The target is an HTH hxlR-type domain-containing protein from unclassified Theionarchaea, and the sequence used may be one domain of it. Its site combines a helical surface with a loop near the C-terminus. The binder is a 117-residue nanobody.

Target sequence: MEDTQEKEPLKILFSKGTKEMLAFTVEKGAVRHKDLLQFGNPHLVNGRLQYLYSHGLLQHHFVKDDARREWYEPTEKGRKVLTCMLYLEEVVVRDFAGPCHVLAGDR

Starting nanobody sequence: EVQLVESGGGLVQTGGSLRLSCTASGSISGLIDMGWYRQVPGTQYELVAGIDDYGSTNYEDSVKGRFTISRDNAKNTLYLQMNSLKPEDTGMYYCAGVSPKERRISWGQGTQVTVSS

Structure prediction before any mutation:
Amino acid sequence: MEDTQEKEPLKILFSKGTKEMLAFTVEKGAVRHKDLLQFGNPHLVNGRLQYLYSHGLLQHHFVKDDARREWYEPTEKGRKVLTCMLYLEEVVVRDFAGPCHVLAGDR
Amino acid sequence: EVQLVESGGGLVQTGGSLRLSCTASGSISGLIDMGWYRQVPGTQYELVAGIDDYGSTNYEDSVKGRFTISRDNAKNTLYLQMNSLKPEDTGMYYCAGVSPKERRISWGQGTQVTVSS
């Protein structure tokens, strides 16, 4: 089980650049670090990537002995988190009956 | 901008069937999670059925066993097969999909379903 002592697990998730980077990665299927620089300077992007990778929202890939062959792909958890973030925005602007639901299955 | 257009609504008697379709102006494969909502009565939206891009589905309890959601990427269409319709199924039905490219949920304009006694 992950460290439940993380005090603010959503802080970086809702910080500048995070949603955009996650959404872009889901849109493209695979992205490289340079593709993410449109969302912020390298320091910001590196911090967001560390967050996304450490929480299993993106998967980091590389080819051994070729550091230039690195990329990130979204995980199933990352797709679900993106969906939940966007659904939350809809809950703010629309009235929904019943419990809070996501669009996809809850398996 | 992805536009979703619903069709297949109409007037049907209790016990009847309807098949709703939702076609995307862009590729439906660019939408990850999709679903059908209905707005009955007042202003509240109720999730009816959802399907993710892995094929996993979920259904609102009152429609489970009667409705089937499916997604056909080749035809660029999301479907809702509605069987054994009841008057309480009456409402405006909306197609919705999560668009990573647009960073929003896209909604159609709705199709009316009316189930008479």

Residues are numbered sequentially along each chain, not by an antibody scheme. All structures and effects on binding are computed from a predicted interface, and none is measured. Each trial alters the best design so far, called the reference, which is initially the starting nanobody.

Trial 1 makes the change N58Y in CDR2, where the asparagine rests against target G105. The variant is predicted to bind less tightly than the reference and is discarded. The tyrosine lies against target H101 and L103 instead, and binder D33 loses contact with target T83. The large ring may shift how the nanobody sits on the loop.

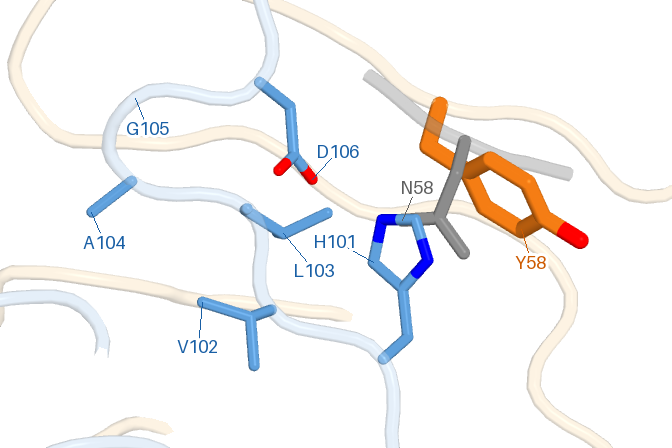
N58Y is shown beside target residues H101 to D106, with the old side chain gray, the new one orange and the target's residues blue. Here and below, any dashes link polar atoms that lie close in one sampled model; the discussion ignores those that don't recur across predictions.

Trial 2 introduces I32R in CDR1, replacing an isoleucine that touches target V26. The change leaves predicted binding about the same and is not kept. The arginine hydrogen-bonds to the V26 backbone and binder Y54 gains a hydrogen bond to target E76, but binder D33 and V98 both lose target T83. These gains and losses plausibly cancel.

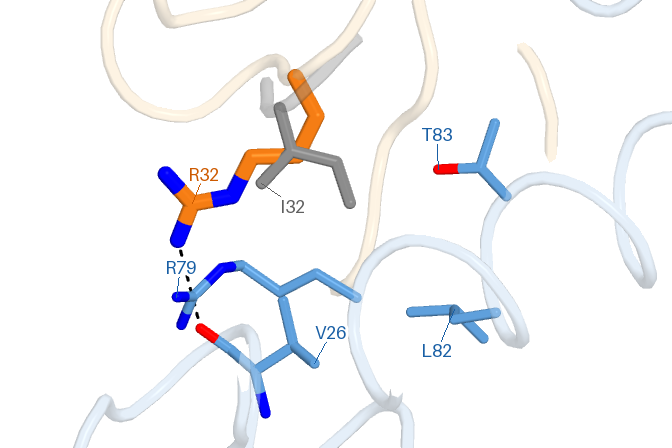
I32R is shown with target V26, R79, L82 and T83.

Trial 3 tests P100W in CDR3, where the proline nestles against target V26, E27 and L82. The computed effect is a large decrease in binding, so the proline stays. The variant cannot be placed on the target with confidence. Tryptophan is probably too bulky here, and removing proline may also loosen the CDR3 backbone.

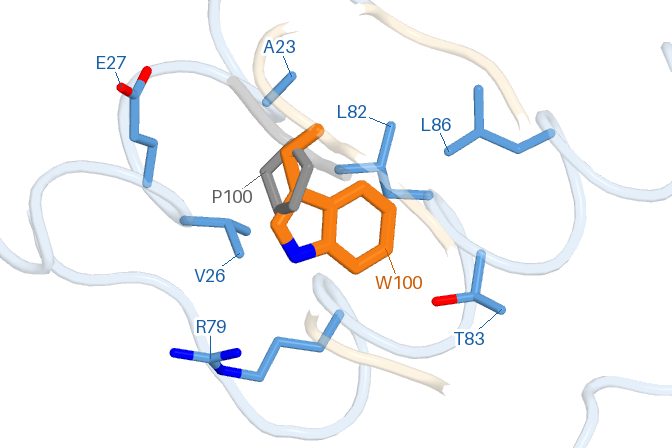
P100W is shown with nearby target residues, including V26, E27 and L82.

Trial 4 combines D33V, V98T, P100W and I105H. Binder D33 touches target T83 and L103, while binder V98 touches T83 alone. The proline meets target V26, E27 and L82, and the isoleucine meets target L86, Y87 and E90. With these changes the predicted complex is far weaker, and none is kept. No reliable pose emerges. P100W alone is similarly damaging, so the other three cannot be judged.

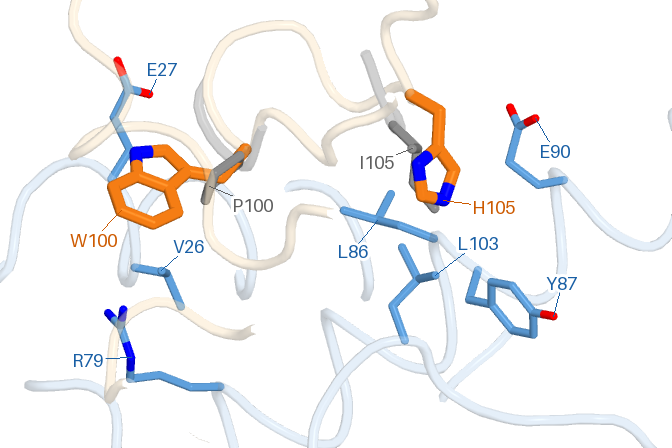
P100W and I105H are shown with target residues including V26, E27, L86, Y87 and E90.

Trial 5 groups D53L, Y54F, K101L and I105H. Binder D53 forms a salt bridge with target R79, and binder Y54 hydrogen-bonds to that arginine and touches target E76. The lysine meets target E27, and the isoleucine meets target L86, Y87 and E90. Adopting the set would bring a large predicted loss of binding, so the reference stands. The binding mode is uncertain. Removing both polar partners of R79 could matter, as could placing histidine in a hydrophobic contact, but no change is isolated.

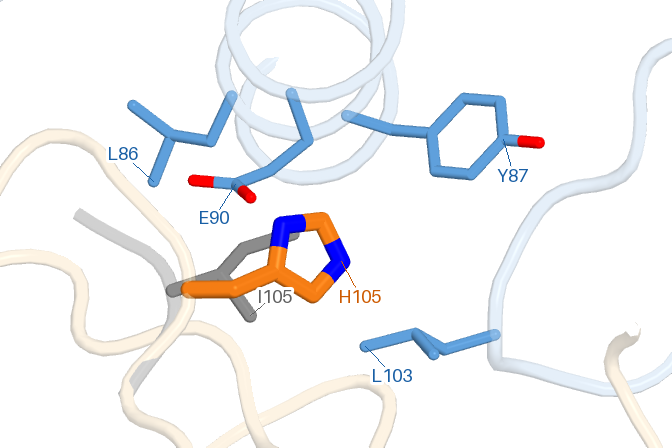
I105H is shown near target L86, Y87, E90 and L103, with the variant laid onto the earlier design's pose.

Trial 6 applies D33I, N58I, P100M and K101R. On the target, the aspartate touches T83 and L103, the asparagine G105, the proline V26, E27 and L82, and the lysine E27. This variant falls far below the reference in predicted binding and is dropped. It has no dependable pose to interpret. Loss of the proline is again a suspect, though the other changes may contribute.

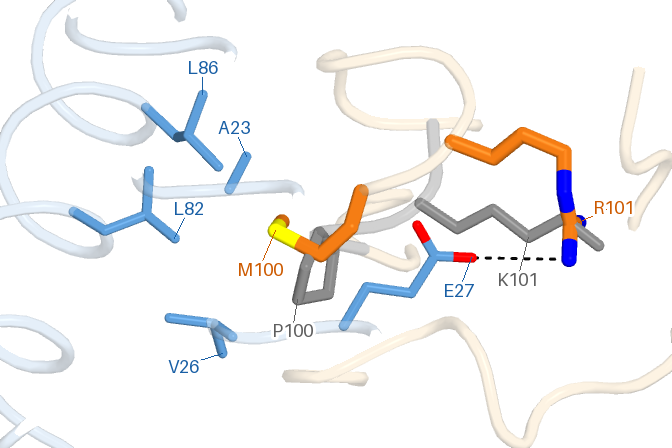
P100M and K101R are shown with target A23, V26, E27, L82 and L86.

Trial 7 makes K101H in CDR3, where the lysine lies against target E27. The variant is predicted to bind about as tightly as the reference, and the lysine stays. The histidine keeps the contact and adds a hydrogen bond to E27, while binder D52 reaches target R107. One polar partner for the glutamate seems to serve about as well as the other.

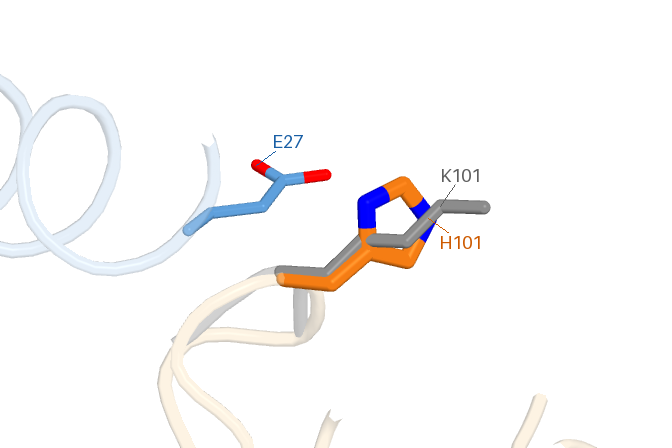
K101H is shown with target E27.

Trial 8 introduces I32L at the CDR1 isoleucine that touches target V26. The change boosts predicted binding, and this variant becomes the reference. The leucine retains V26 and also reaches target R79. The two side chains are the same size, so the benefit probably comes from shape, with leucine branching farther from the backbone and fitting this surface better.

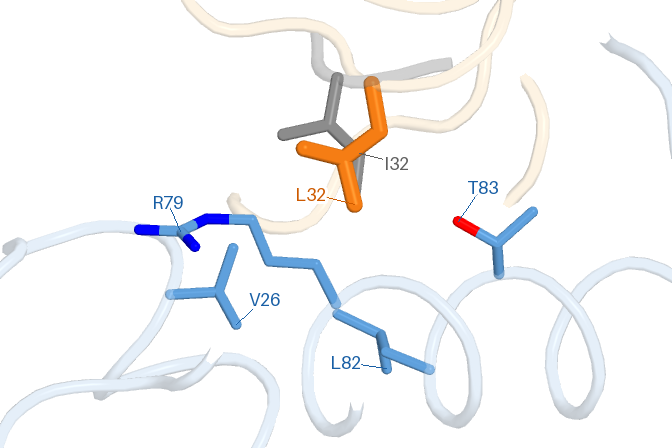
I32L is shown with target V26, R79, L82 and T83.

Trial 9 tests N58H, at an asparagine that now only grazes target L103 and A104. The computed binding is essentially unchanged, and the asparagine is retained. The histidine lies against target H101 and hydrogen-bonds to it. Tyrosine also reaches that residue without benefit, which suggests that contacting it from this position is worth little, although the smaller ring is tolerated.

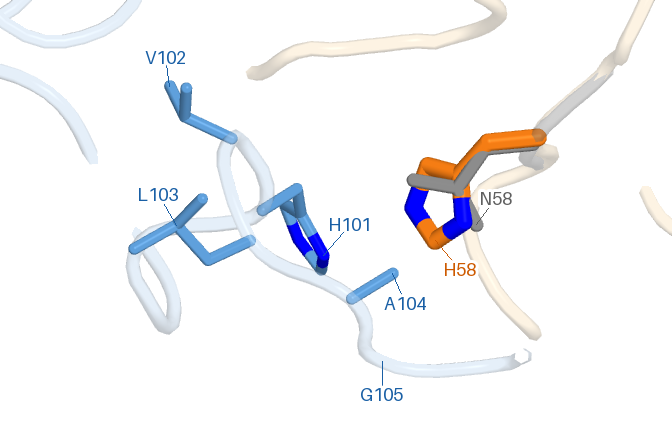
N58H is shown with target residues H101 to G105.

Trial 10 makes L32V, shortening the side chain that touches target V26 and R79. With valine in place the modelled complex is weaker, so leucine stays. The valine scarcely reaches either residue, and a regained salt bridge between binder D53 and target R79 does not compensate. Valine appears too short to fill the space.

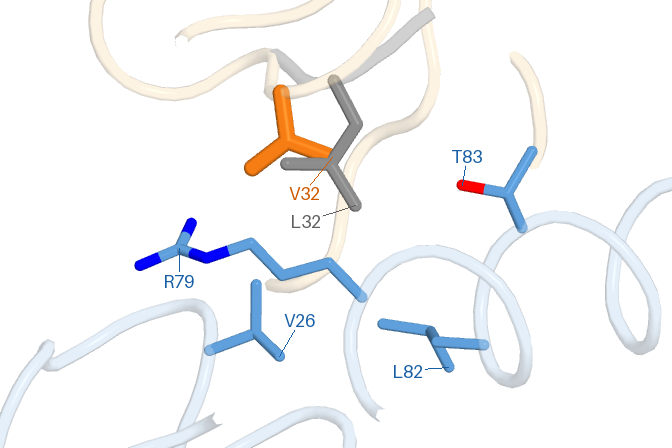
L32V is shown with target V26, R79, L82 and T83.

Trial 11 introduces R103V in CDR3, where the arginine lies against target E20, A23 and F39. The expected result is an improvement in binding, and the change is carried forward. The valine sits against target K19 and A23, while binder L32 loses target R79 and binder L47 loses target H101. A compact nonpolar group may suit the alanine and the lysine's hydrocarbon stem, and it removes a positive charge near that lysine.

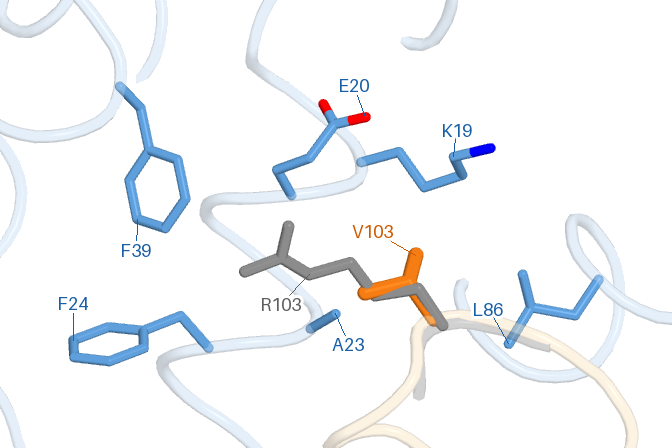
R103V is shown with target residues including K19, E20, A23 and F39.

Trial 12 combines G30K, G35Y, Y54R and K101R. Neither CDR1 glycine has a steady target contact, binder Y54 by now only brushes target E76, and binder K101 touches target E27. The variant outperforms the reference in predicted binding, and all four changes are kept.

Binder Y35 hydrogen-bonds to the backbone of target V102 and rests on target A104. Binder K30 and R54 only skim target E27 and E76, respectively, and binder R101 keeps the E27 contact. Elsewhere, binder L47 and D52 gain contact with target H101 and A104, respectively, and binder S56 hydrogen-bonds to the backbone of target D106, while binder D33 and Y37 lose target L103. The new tyrosine may anchor the loop, and the added positive charges may complement the glutamates, but their contributions cannot be separated.

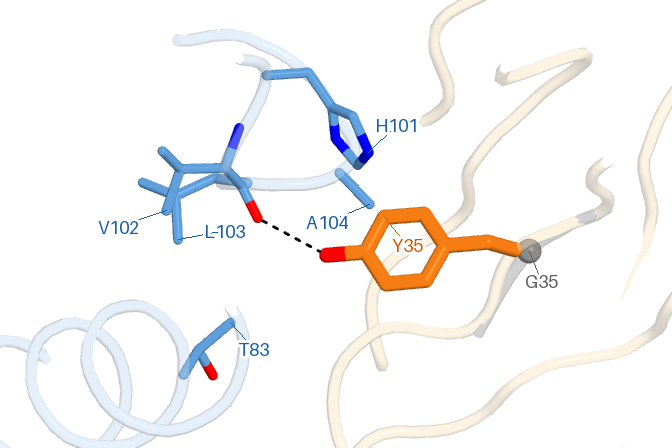
G35Y is shown with target T83 and residues H101 to A104.

Trial 13 makes L32F, at a leucine that now touches only target V26. The variant is predicted to bind less tightly than the reference and is set aside. The phenylalanine contacts both V26 and target R79, but binder V98 loses target T83. Reaching R79 is evidently not enough, and the larger ring may hold the neighboring interface apart.

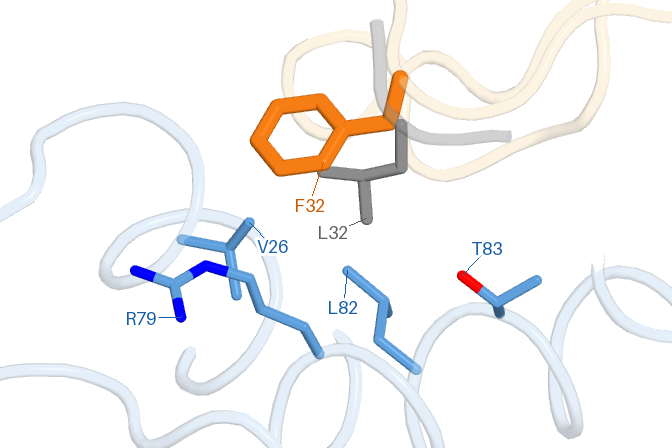
L32F is shown with target V26, R79, L82 and T83.

Trial 14 introduces R101I at the CDR3 arginine lying against target E27. The change impairs predicted binding, so arginine stays. The isoleucine still touches E27, while binder D52 loses target A104. Unlike lysine, histidine or arginine, isoleucine offers the glutamate neither a charge nor a side-chain hydrogen bond, which likely explains the decline.

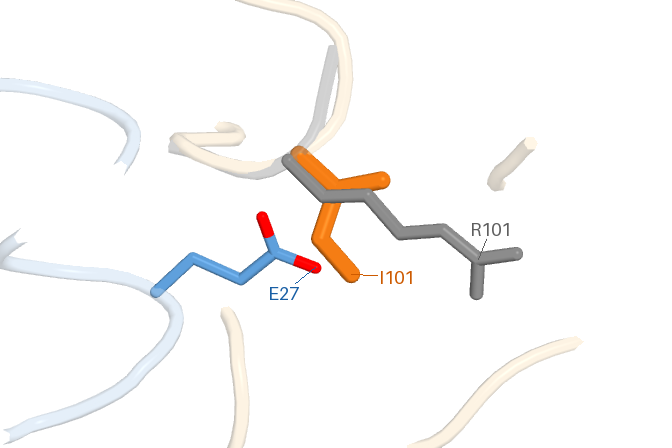
R101I is shown with target E27.

Trial 15 tests R104F in CDR3, where the arginine makes only glancing contact with target L86. Computed binding decreases sharply, and the change is rejected. No trustworthy pose is found, and the arginine's slight contact does not explain so large an effect. It may support the conformation of CDR3 or contribute through its charge.

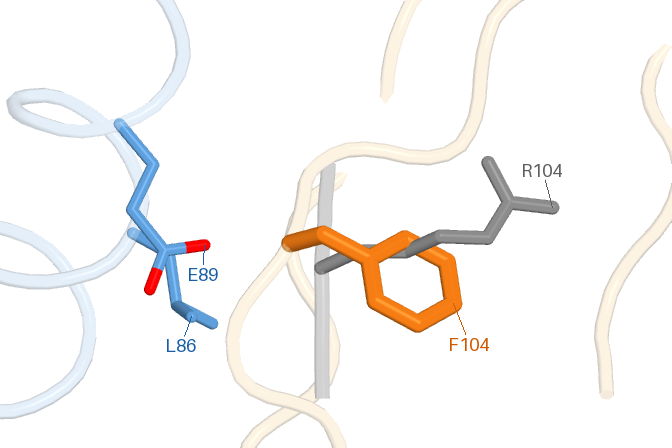
R104F is shown near target L86 and E89, with the variant laid onto the earlier design's pose.

Trial 16 makes V98S in CDR3, where the valine presses against target T83. With serine in place the predicted complex is far weaker, so valine is retained. The serine hardly reaches target T83 and L86. Binder Y35 also loses target V102 and A104, and binder S56 loses its hydrogen bond to target D106. The valine's nonpolar bulk may therefore seat the nanobody against both the helix and the loop.

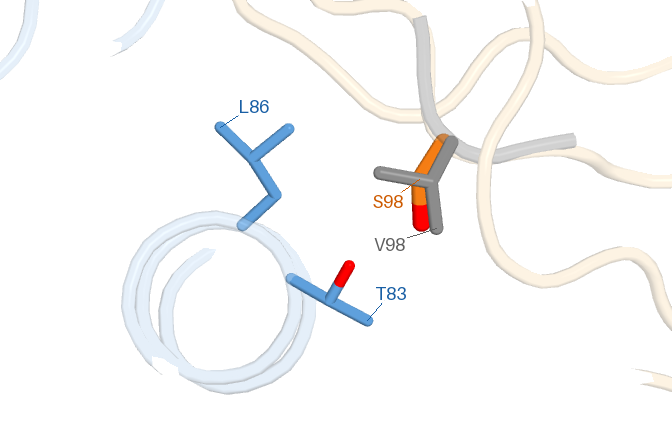
V98S is shown with target T83 and L86.

Trial 17 introduces P100I at the proline that meets target V26, E27 and L82. The expected result is a loss of binding, and the reference stands. The isoleucine keeps V26 and E27 but trades L82 for target A23. Binder D52 and N58 lose target A104, and N58 also loses a hydrogen bond to the backbone of target G105. As with tryptophan, the likely cost is the loss of proline's compact, rigid fit.

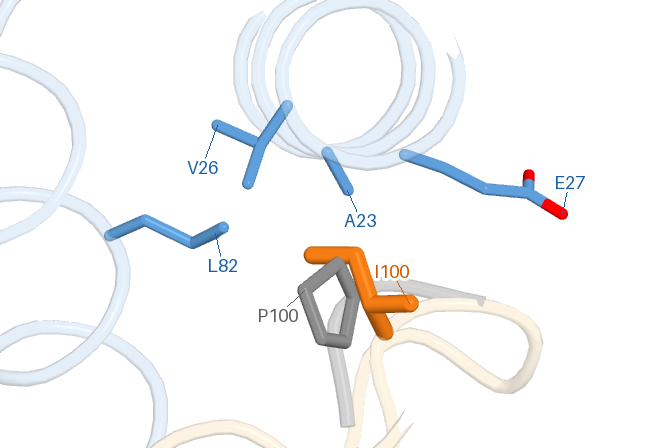
P100I is shown with target A23, V26, E27 and L82.

Trial 18 makes R104L at the arginine that skims target L86. This variant falls far short of the reference in predicted binding and is discarded. The nanobody adopts a different pose, with the leucine against target N46 and Q50. Together with R104F, this suggests that a hydrophobic residue here disfavors the original binding mode, though the mechanism is unclear.

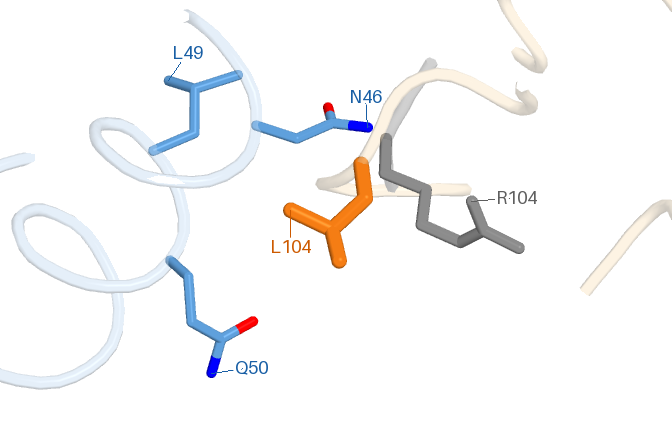
R104L is shown near target N46, L49 and Q50, with the old binder laid onto the new pose.

The best design overall is that of trial 12, which carries G30K, I32L, G35Y, Y54R, K101R and R103V. It is predicted to bind far better than the starting nanobody, and its interface is modelled with confidence.

Final nanobody sequence: EVQLVESGGGLVQTGGSLRLSCTASGSISKLLDMYWYRQVPGTQYELVAGIDDRGSTNYEDSVKGRFTISRDNAKNTLYLQMNSLKPEDTGMYYCAGVSPREVRISWGQGTQVTVSS

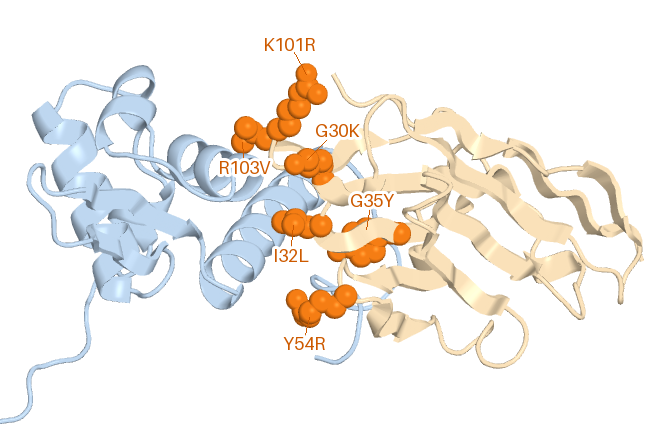
The whole final complex is shown with the target pale blue, the binder pale orange and the side chains that differ from the start as orange spheres.

On the target's helices, the predictions favor closely fitted nonpolar side chains. These are binder L32 against target V26, binder V98 against target T83, binder P100 against target V26, E27 and L82, and binder V103 against target K19 and A23. Binder I105 covers target L86, Y87 and E90, although it is never varied alone. Binder position 101 favors a basic or hydrogen-bonding partner for target E27, and binder position 104 favors arginine despite its slight contact.

Along the target's loop, the favored design pairs aromatic contacts with hydrogen bonds to the backbone. Binder framework residues Y37, Q44, Y45, L47 and W107, all untested, engage the target stretch from E90 to H101. Binder D33, Y35, S56 and N58 bond to the target backbone between V102 and D106, with Y35 supported only as part of a group of changes.

In the binder, the predictions argue against valine or phenylalanine at 32, tyrosine at 58, serine at 98, larger replacements for proline at 100, isoleucine at 101 and hydrophobic residues at 104. They favor side chains that keep helix and loop engaged together, and an extra contact or hydrogen bond does not by itself improve predicted binding.